How can a small protein hold on to a surface where positively charged arginines lie among aromatic and aliphatic side chains? Burying nonpolar groups is favorable, but pulling a charge out of water is costly unless it finds a partner. This site on the acylphosphatase of Thermoanaerobacterium sp. RBIITD poses that problem for a nanobody. Structures and binding effects here are both computed, and neither has been tested by experiment.

Target sequence: MMCVLAIININGIVKIEKKMCIRKGCIPTMKKMVHLKLTGYVQGVGLRYSVYRMACNLNITGYAKNLYDGSVEIVAEGDEENIKELIYYIKNGLRWAQVDNVEEKWEDYKGEYSNFDIR

Starting nanobody: QVQLQESGGGLVQAGDSLRLSCTTSGSTYNIDKLGWFRQAPGEEREFGASILSDGITYYADSVKGRFTISRDNAKNTVYLQMNSLKAEDTAVYYCAARQRRSTTTSKFTIYWGQGTQVTVSS

Predicted structure:
Amino acid sequence: MMCVLAIININGIVKIEKKMCIRKGCIPTMKKMVHLKLTGYVQGVGLRYSVYRMACNLNITGYAKNLYDGSVEIVAEGDEENIKELIYYIKNGLRWAQVDNVEEKWEDYKGEYSNFDIR
Amino acid sequence: QVQLQESGGGLVQAGDSLRLSCTTSGSTYNIDKLGWFRQAPGEEREFGASILSDGITYYADSVKGRFTISRDNAKNTVYLQMNSLKAEDTAVYYCAARQRRSTTTSKFTIYWGQGTQVTVSS
Repeated sequence: MMCVLAIININGIVKIEKKMCIRKGCIPTMKKMVHLKLTGYVQGVGLRYSVYRMACNLNITGYAKNLYDGSVEIVAEGDEENIKELIYYIKNGLRWAQVDNVEEKWEDYKGEYSNFDIR
Repeated sequence: QVQLQESGGGLVQAGDSLRLSCTTSGSTYNIDKLGWFRQAPGEEREFGASILSDGITYYADSVKGRFTISRDNAKNTVYLQMNSLKAEDTAVYYCAARQRRSTTTSKFTIYWGQGTQVTVSS
């Protein structure tokens, strides 16, 4: 069976619907979990709130927490491609934080979180 | 080294306006943004507003429409005009400057002022 992504044009806005079996429904959506440790100038600069807002927009659940060593811990569950977009944002899109390193530990999806929390 | 000195904090009533000032001095080469953060008691410091070297401004949702960031390059001063103040605006307000270490690197240093207290009573 051939998988096809549906392209929907609404008021000049092109939208890809993942509910359409012809284009989207034949490629499984992979749910994943990632554990991130961010180092650099990452605390006190609005990073956790920025991550929270992006995670909500991407339907990612989990948390962002300041650690005592000055790093930030992030746990993220959701669609693997959305988690990759969140990581890209963390590396490139933050306006005040300087993220020097991102440790990534990818794991199987566990479904442990119902929202994204700032701890 | 960049030095930042805030002024203009104080006690005001809800609905009042207040203008904060922050004077920058020292080695101010390659500062790509100036901004204001705030920290309420028992909370983490949060972003308030910023102004980029090209004049573009950004605001946190909680202050958008009420606060205006601006600068006067002749005085090396950045301002935060705060209108329609609310009790939840009570915080220590910090001026911040972000300096890129070189035009060819993504590395930067953030300098902070000492903070100025703003208290909004009902």

Numbering runs sequentially along each chain, without an antibody scheme. At the outset, the binder's Lys33, Phe37, Phe47, Ser50, Ala96, Arg98 and Ile110 surround the target's loop residue Trp96, while the binder's Glu44 and Asp61 pair with the target's helical Arg48 and Arg53. Every mutation is in the binder, and each mutant is made from and compared with the incumbent, the best design so far.

## Ala96 in CDR3

True or false: A96Y strengthens predicted binding to the target?

False; predicted binding gets far weaker. The binder's Ala96 rests against the target's Trp96, whereas the tyrosine mutant cannot be placed on the target with confidence. A phenol ring probably needs room that the target's indole occupies, though no reliable structure confirms this. The starting design remains the incumbent.

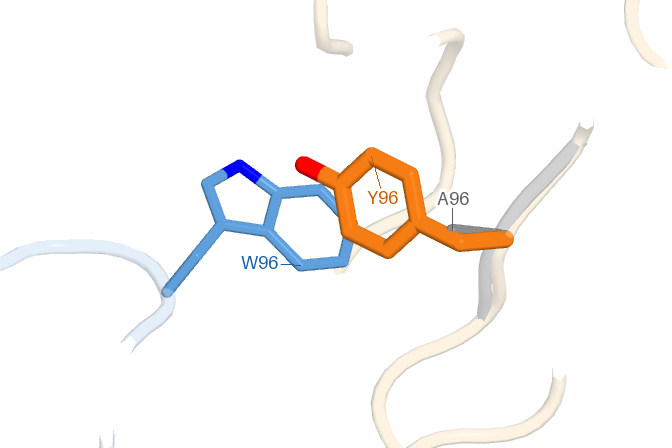
A96Y, laid onto the earlier design's pose beside target Trp96, with the old side chain gray, the new one orange and target residues blue. Only one of the repeated predictions is pictured each time, with dashes for its possible hydrogen bonds; some don't hold up in repeat predictions, and the text doesn't count them.

## Ser50 in CDR2

How would you describe the predicted impact of S50D on binding?

Positive, most likely. Serine only packs against the target's Trp96. Aspartate keeps that contact, hydrogen-bonds to the same tryptophan and forms a salt bridge with the target's Arg95. A carboxylate suits a spot between an indole donor and a cation, which seems to outweigh the hydrogen bonds lost from binder Glu44 to target Asn66 and from binder Tyr58 to target Arg95. This mutant becomes the incumbent.

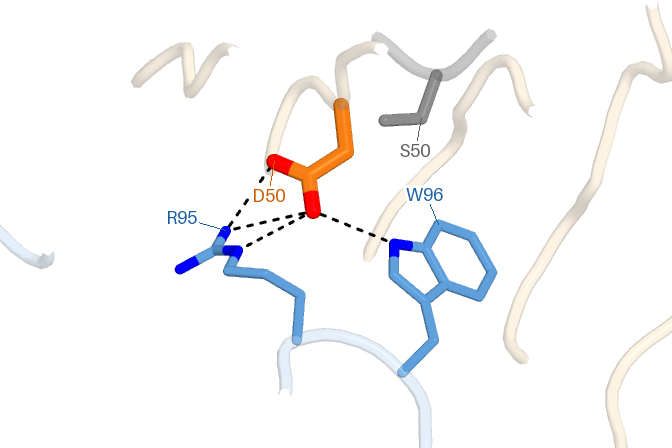
S50D with target Arg95 and Trp96.

## Ile110 in CDR3

Does I110V make this nanobody a weaker binder of the target?

No, predicted binding is essentially unchanged. Valine touches the target's Tyr41 and Trp96 just as isoleucine does, so the extra carbon appears dispensable. Nearby, the binder's Phe108 trades its backbone hydrogen bond to target Gln98 for packing against Tyr41. The incumbent keeps Ile110.

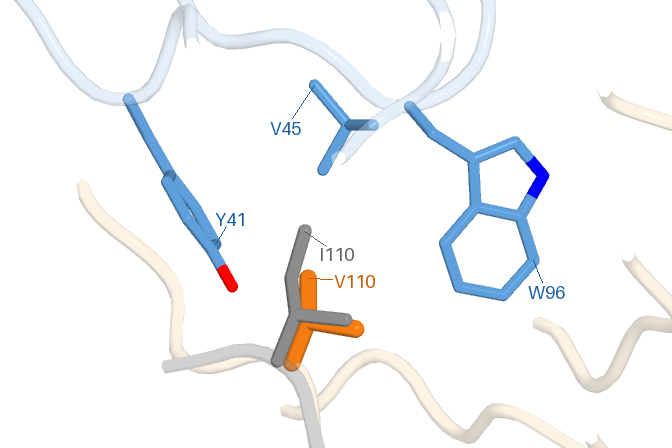
I110V with target Tyr41, Val45 and Trp96.

## Tyr58 in CDR2

Does Y58W hurt or help binding to the target?

Neither, according to the prediction. In the incumbent, Tyr58 hydrogen-bonds to the backbone of target Asn11 and lies against Asn11, Gly12 and Arg95. Tryptophan retains only the Arg95 contact, which suggests that the others contribute little or that the larger ring compensates. The mutation is not kept.

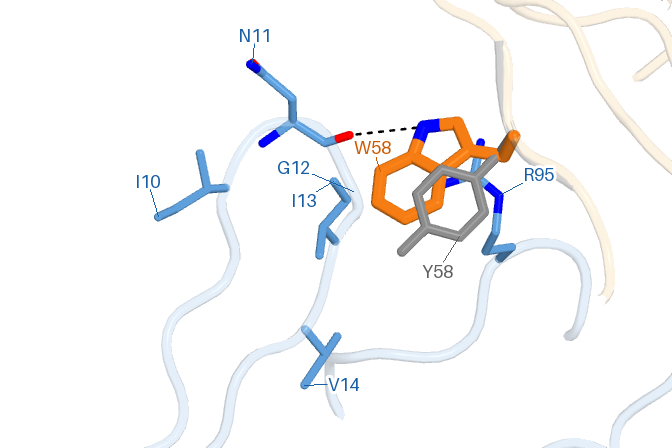
Y58W with target Ile10 through Val14 and Arg95, the old binder laid onto the new pose.

## Gly35 in CDR1

Does G35N reduce the binder's affinity for the target?

Yes, predicted affinity falls sharply. Gly35 only grazes the target's Trp96, and with asparagine no dependable binding arrangement emerges. Having no side chain may be how glycine leaves space for the indole, although an effect on the nanobody's own fold is also possible. Glycine stays.

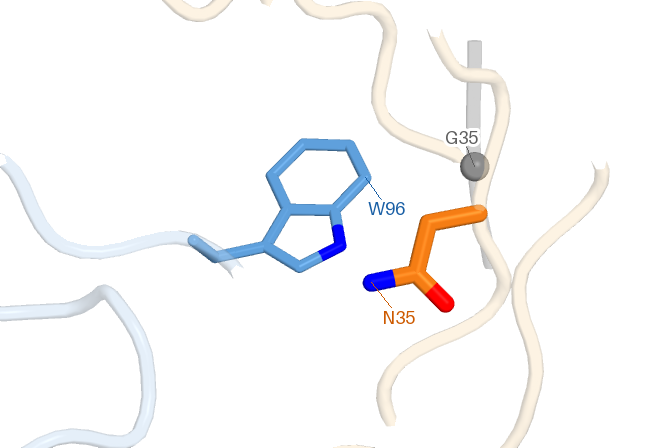
G35N with target Trp96.

## Ser106 in CDR3

True or false: S106T tightens predicted binding?

False; it stays about the same. Serine and threonine both merely brush the target's Gln98. The added methyl group finds no substantial contact at this edge of the interface, and the incumbent stands.

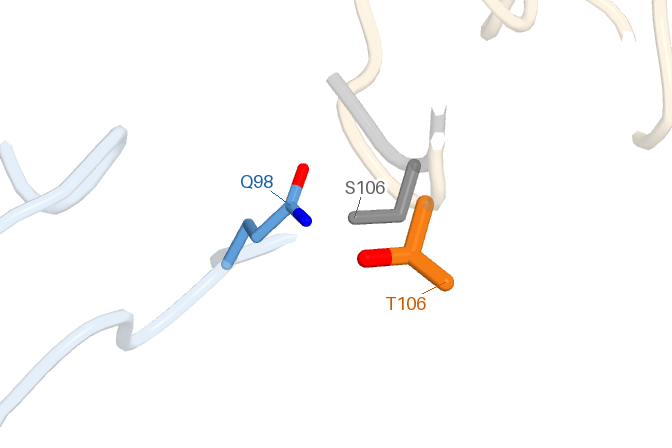
S106T with target Gln98.

## An acid at position 58

What impact is Y58D expected to have on binding?

Negligible, most likely. Aspartate gives up tyrosine's packing on target Asn11, Gly12 and Arg95, along with the hydrogen bond to Asn11's backbone. In return it forms a salt bridge with Arg95, and binder Glu44 regains its hydrogen bond to target Asn66. Gains and losses seem to cancel, perhaps because the binder's Asp50 already offers that arginine a countercharge. The incumbent retains Tyr58.

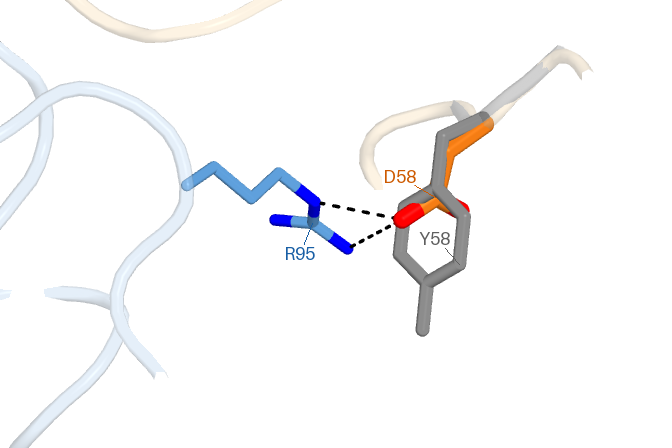
Y58D with target Arg95, the old binder laid onto the new pose.

## Phe108 in CDR3

Is the F108L mutant a weaker binder?

No, its modelled binding is about level with the incumbent's. Phe108 hydrogen-bonds to target Gln98 through its backbone, while leucine makes only glancing contact with target Tyr41 and Gln98. Neither the ring nor that bond appears essential in this design. The mutation is set aside.

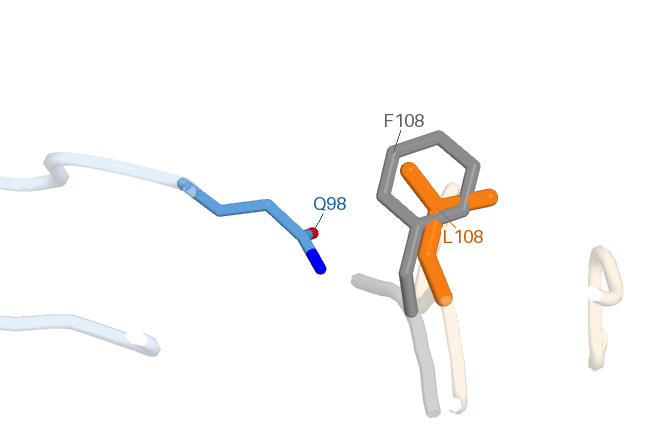
F108L with target Gln98.

## Glycine at position 106

Would you say S106G hurts or helps binding?

Neither, as modelled. Glycine skims the target's Gln98 much as serine does. Since adding a methyl group and deleting the side chain both leave the prediction steady, this position probably bears little of the load. Ser106 remains.

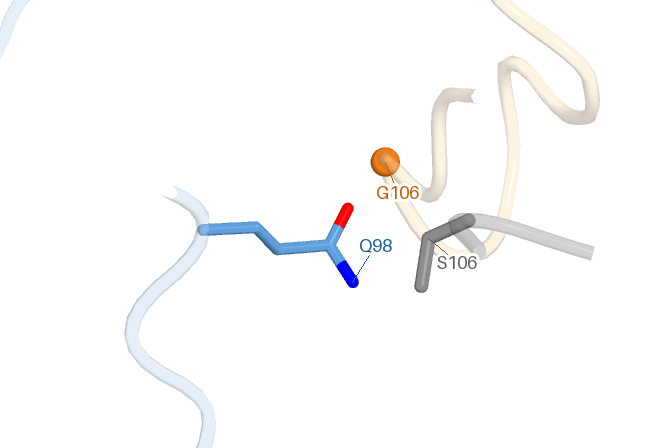
S106G with target Gln98.

## Lys33 in CDR1

Does K33L lower affinity for the target?

No, predicted affinity increases. Lysine packs against target Trp96 and hydrogen-bonds to the backbone of target Arg95, but it also holds a positive charge close to that arginine. Leucine forfeits the hydrogen bond and lies against both residues, while binder Phe108 gains contact with target Trp96 and Ala97. Relief of charge repulsion, together with the added nonpolar packing, is a plausible explanation. K33L/S50D becomes the incumbent.

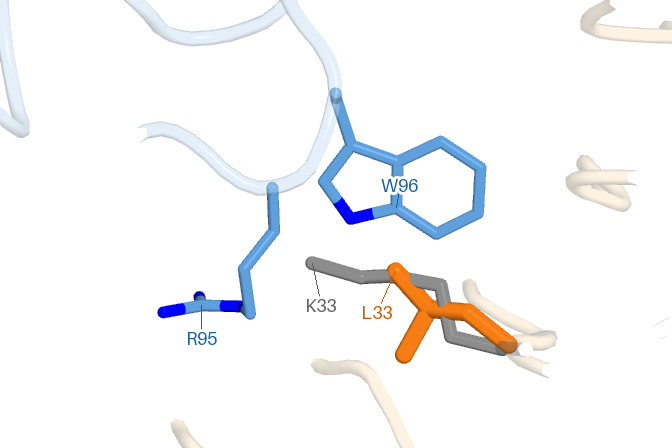
K33L with target Arg95 and Trp96, the old binder laid onto the new pose.

## Phenylalanine at position 33

True or false: L33F improves predicted binding?

False; predicted binding gets weaker. Phenylalanine packs against the same target residues as leucine, Arg95 and Trp96, so the contacts do not explain the loss. A rigid ring may fit less comfortably while adding no new interaction. Leucine stays.

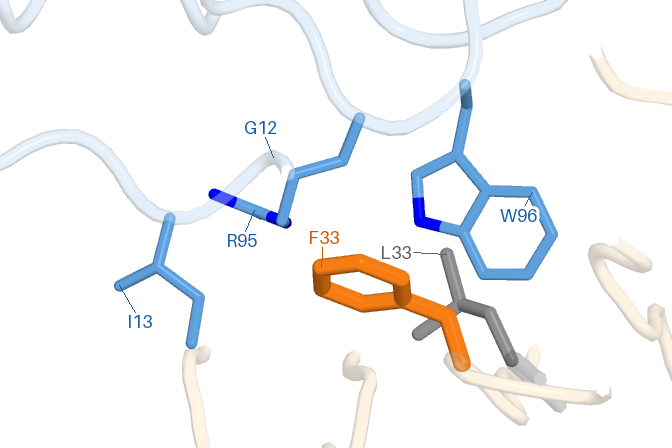
L33F with target Gly12, Ile13, Arg95 and Trp96.

## Tyrosine at position 33

How would you describe the modelled effect of L33Y on binding?

Probably negligible. Tyrosine preserves leucine's packing on target Arg95 and Trp96 and adds a hydrogen bond to the backbone of target Val14. The binder's Asp32 and Leu52 also meet target Ile13, and its Arg98 hydrogen-bonds to the backbone of target Gly12. These additions may offset whatever an aromatic ring costs here, but they do not displace the incumbent.

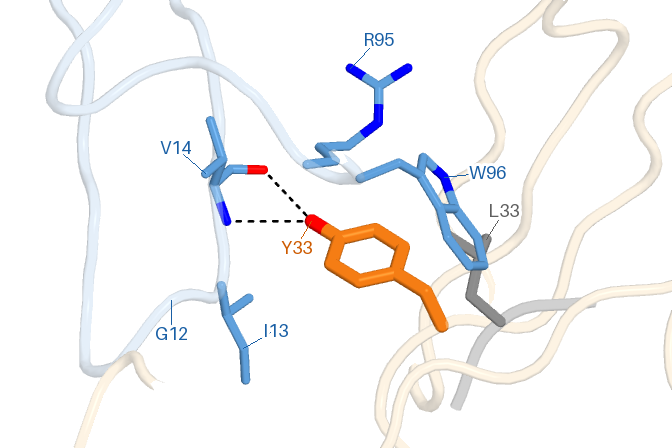
L33Y with target Gly12, Ile13, Val14, Arg95 and Trp96.

## Tryptophan at position 33

Does L33W make the nanobody a weaker binder?

No, computed binding holds steady. Tryptophan extends leucine's packing on target Arg95 and Trp96 to Gly12 and Ile13, and hydrogen-bonds to the backbone of target Asn11. Binder Arg45 gains packing on target Gly44, but binder Phe108 loses touch with target Trp96 and Ala97. The rings that match leucine both make a hydrogen bond that phenylalanine's cannot, so bulk alone seems to buy nothing. Leu33 is retained.

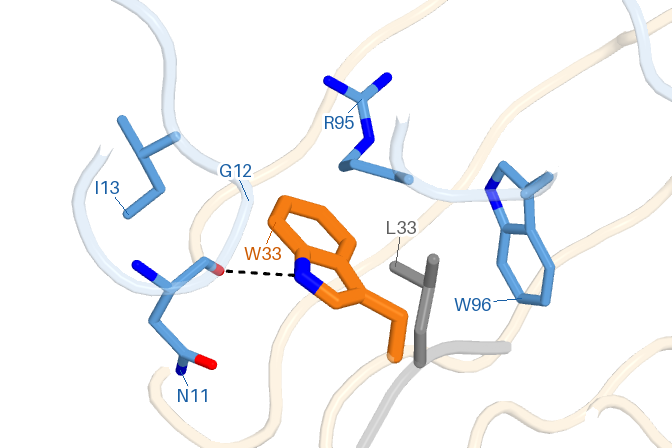
L33W with target Asn11, Gly12, Ile13, Arg95 and Trp96.

## Position 58 with Leu33 in place

Does Y58D hurt or help binding when made in K33L/S50D?

It helps, according to the prediction. In this incumbent, Tyr58 only packs against target Arg95. Aspartate instead forms a salt bridge with Arg53 on a target helix, and binder Phe47 gains packing against target Tyr49.

With Lys33 present, the same mutation paired with Arg95 and made no clear difference. Here the tyrosine has less to give up and the acid reaches a different arginine, which may explain why its value depends on the background. K33L/S50D/Y58D becomes the incumbent.

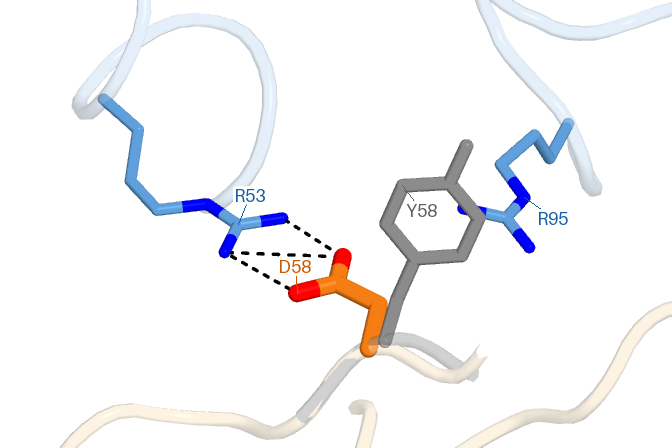
Y58D with target Arg53 and Arg95.

## Leu52 in CDR2

Does L52F reduce the binder's affinity?

No, predicted affinity seems steady. Leucine and phenylalanine both lean on target Arg95, and binder Asp58 picks up contact with that arginine too. Aromatic rings can interact well with a guanidinium group, but no advantage shows here. The incumbent is unchanged.

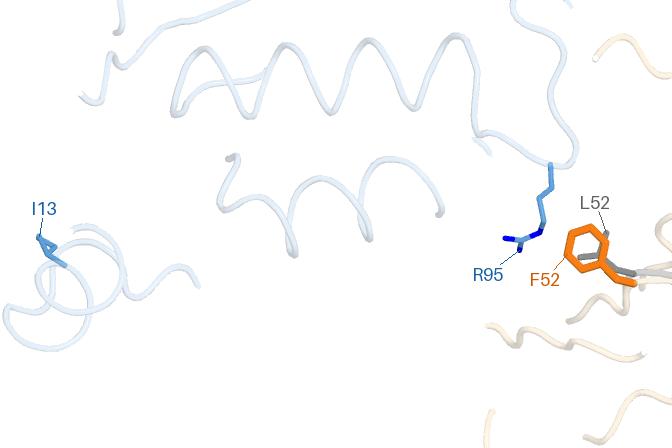
L52F with target Ile13 and Arg95.

## Isoleucine at position 52

True or false: L52I strengthens predicted binding?

False; it is essentially unchanged. Isoleucine loses leucine's packing on target Arg95 and makes no consistent target contact, while binder Arg45 gains packing on target Gly44. The contact from position 52 therefore seems expendable. The mutation is not adopted.

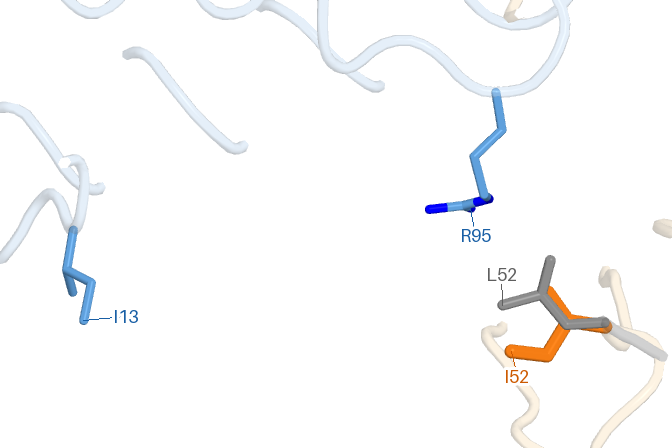
L52I with target Ile13 and Arg95.

## The design and its target

The best design overall is K33L/S50D/Y58D. It is predicted to bind far better than the starting nanobody, and its interface is modelled with confidence.

Final sequence: QVQLQESGGGLVQAGDSLRLSCTTSGSTYNIDLLGWFRQAPGEEREFGADILSDGITDYADSVKGRFTISRDNAKNTVYLQMNSLKAEDTAVYYCAARQRRSTTTSKFTIYWGQGTQVTVSS

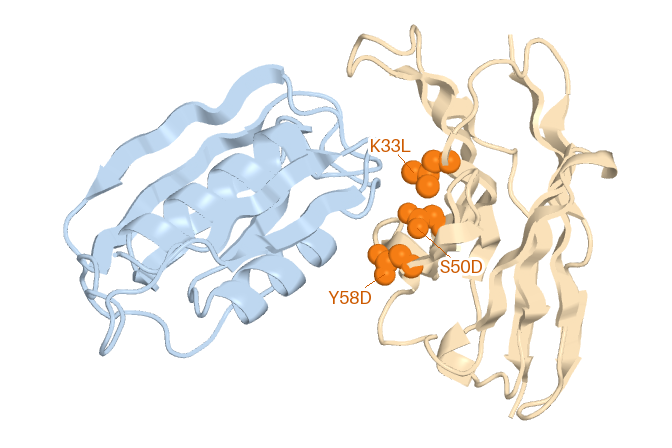
The whole final complex, with the target pale blue, the binder pale orange and the side chains that differ from the start as orange spheres.

The predictions favor a close, largely nonpolar enclosure for the target's Trp96, supplied by the binder's Leu33, Phe37, Phe47, Ala96, Phe108 and Ile110. They also favor acids facing the target's arginines: Asp50 bridges to Arg95 while hydrogen-bonding to Trp96, and Asp58, with Leu33 present, bridges to Arg53. The binder's Glu44 likewise pairs with target Arg48, its Arg45 and Arg98 bond to the target's backbone, and its Asp61 bonds to target Tyr49, though no mutant probes these roles.

Binder positions 52, 106, 108 and 110 tolerate the substitutions tried without predicted gain. Position 33 does well with an uncharged leucine, and equally with tyrosine or tryptophan, but the predictions disfavor phenylalanine there, as well as a lysine beside the target's Arg95. Most strongly, they favor keeping the binder's Gly35 and Ala96 small and avoiding added bulk at these positions next to the target's tryptophan.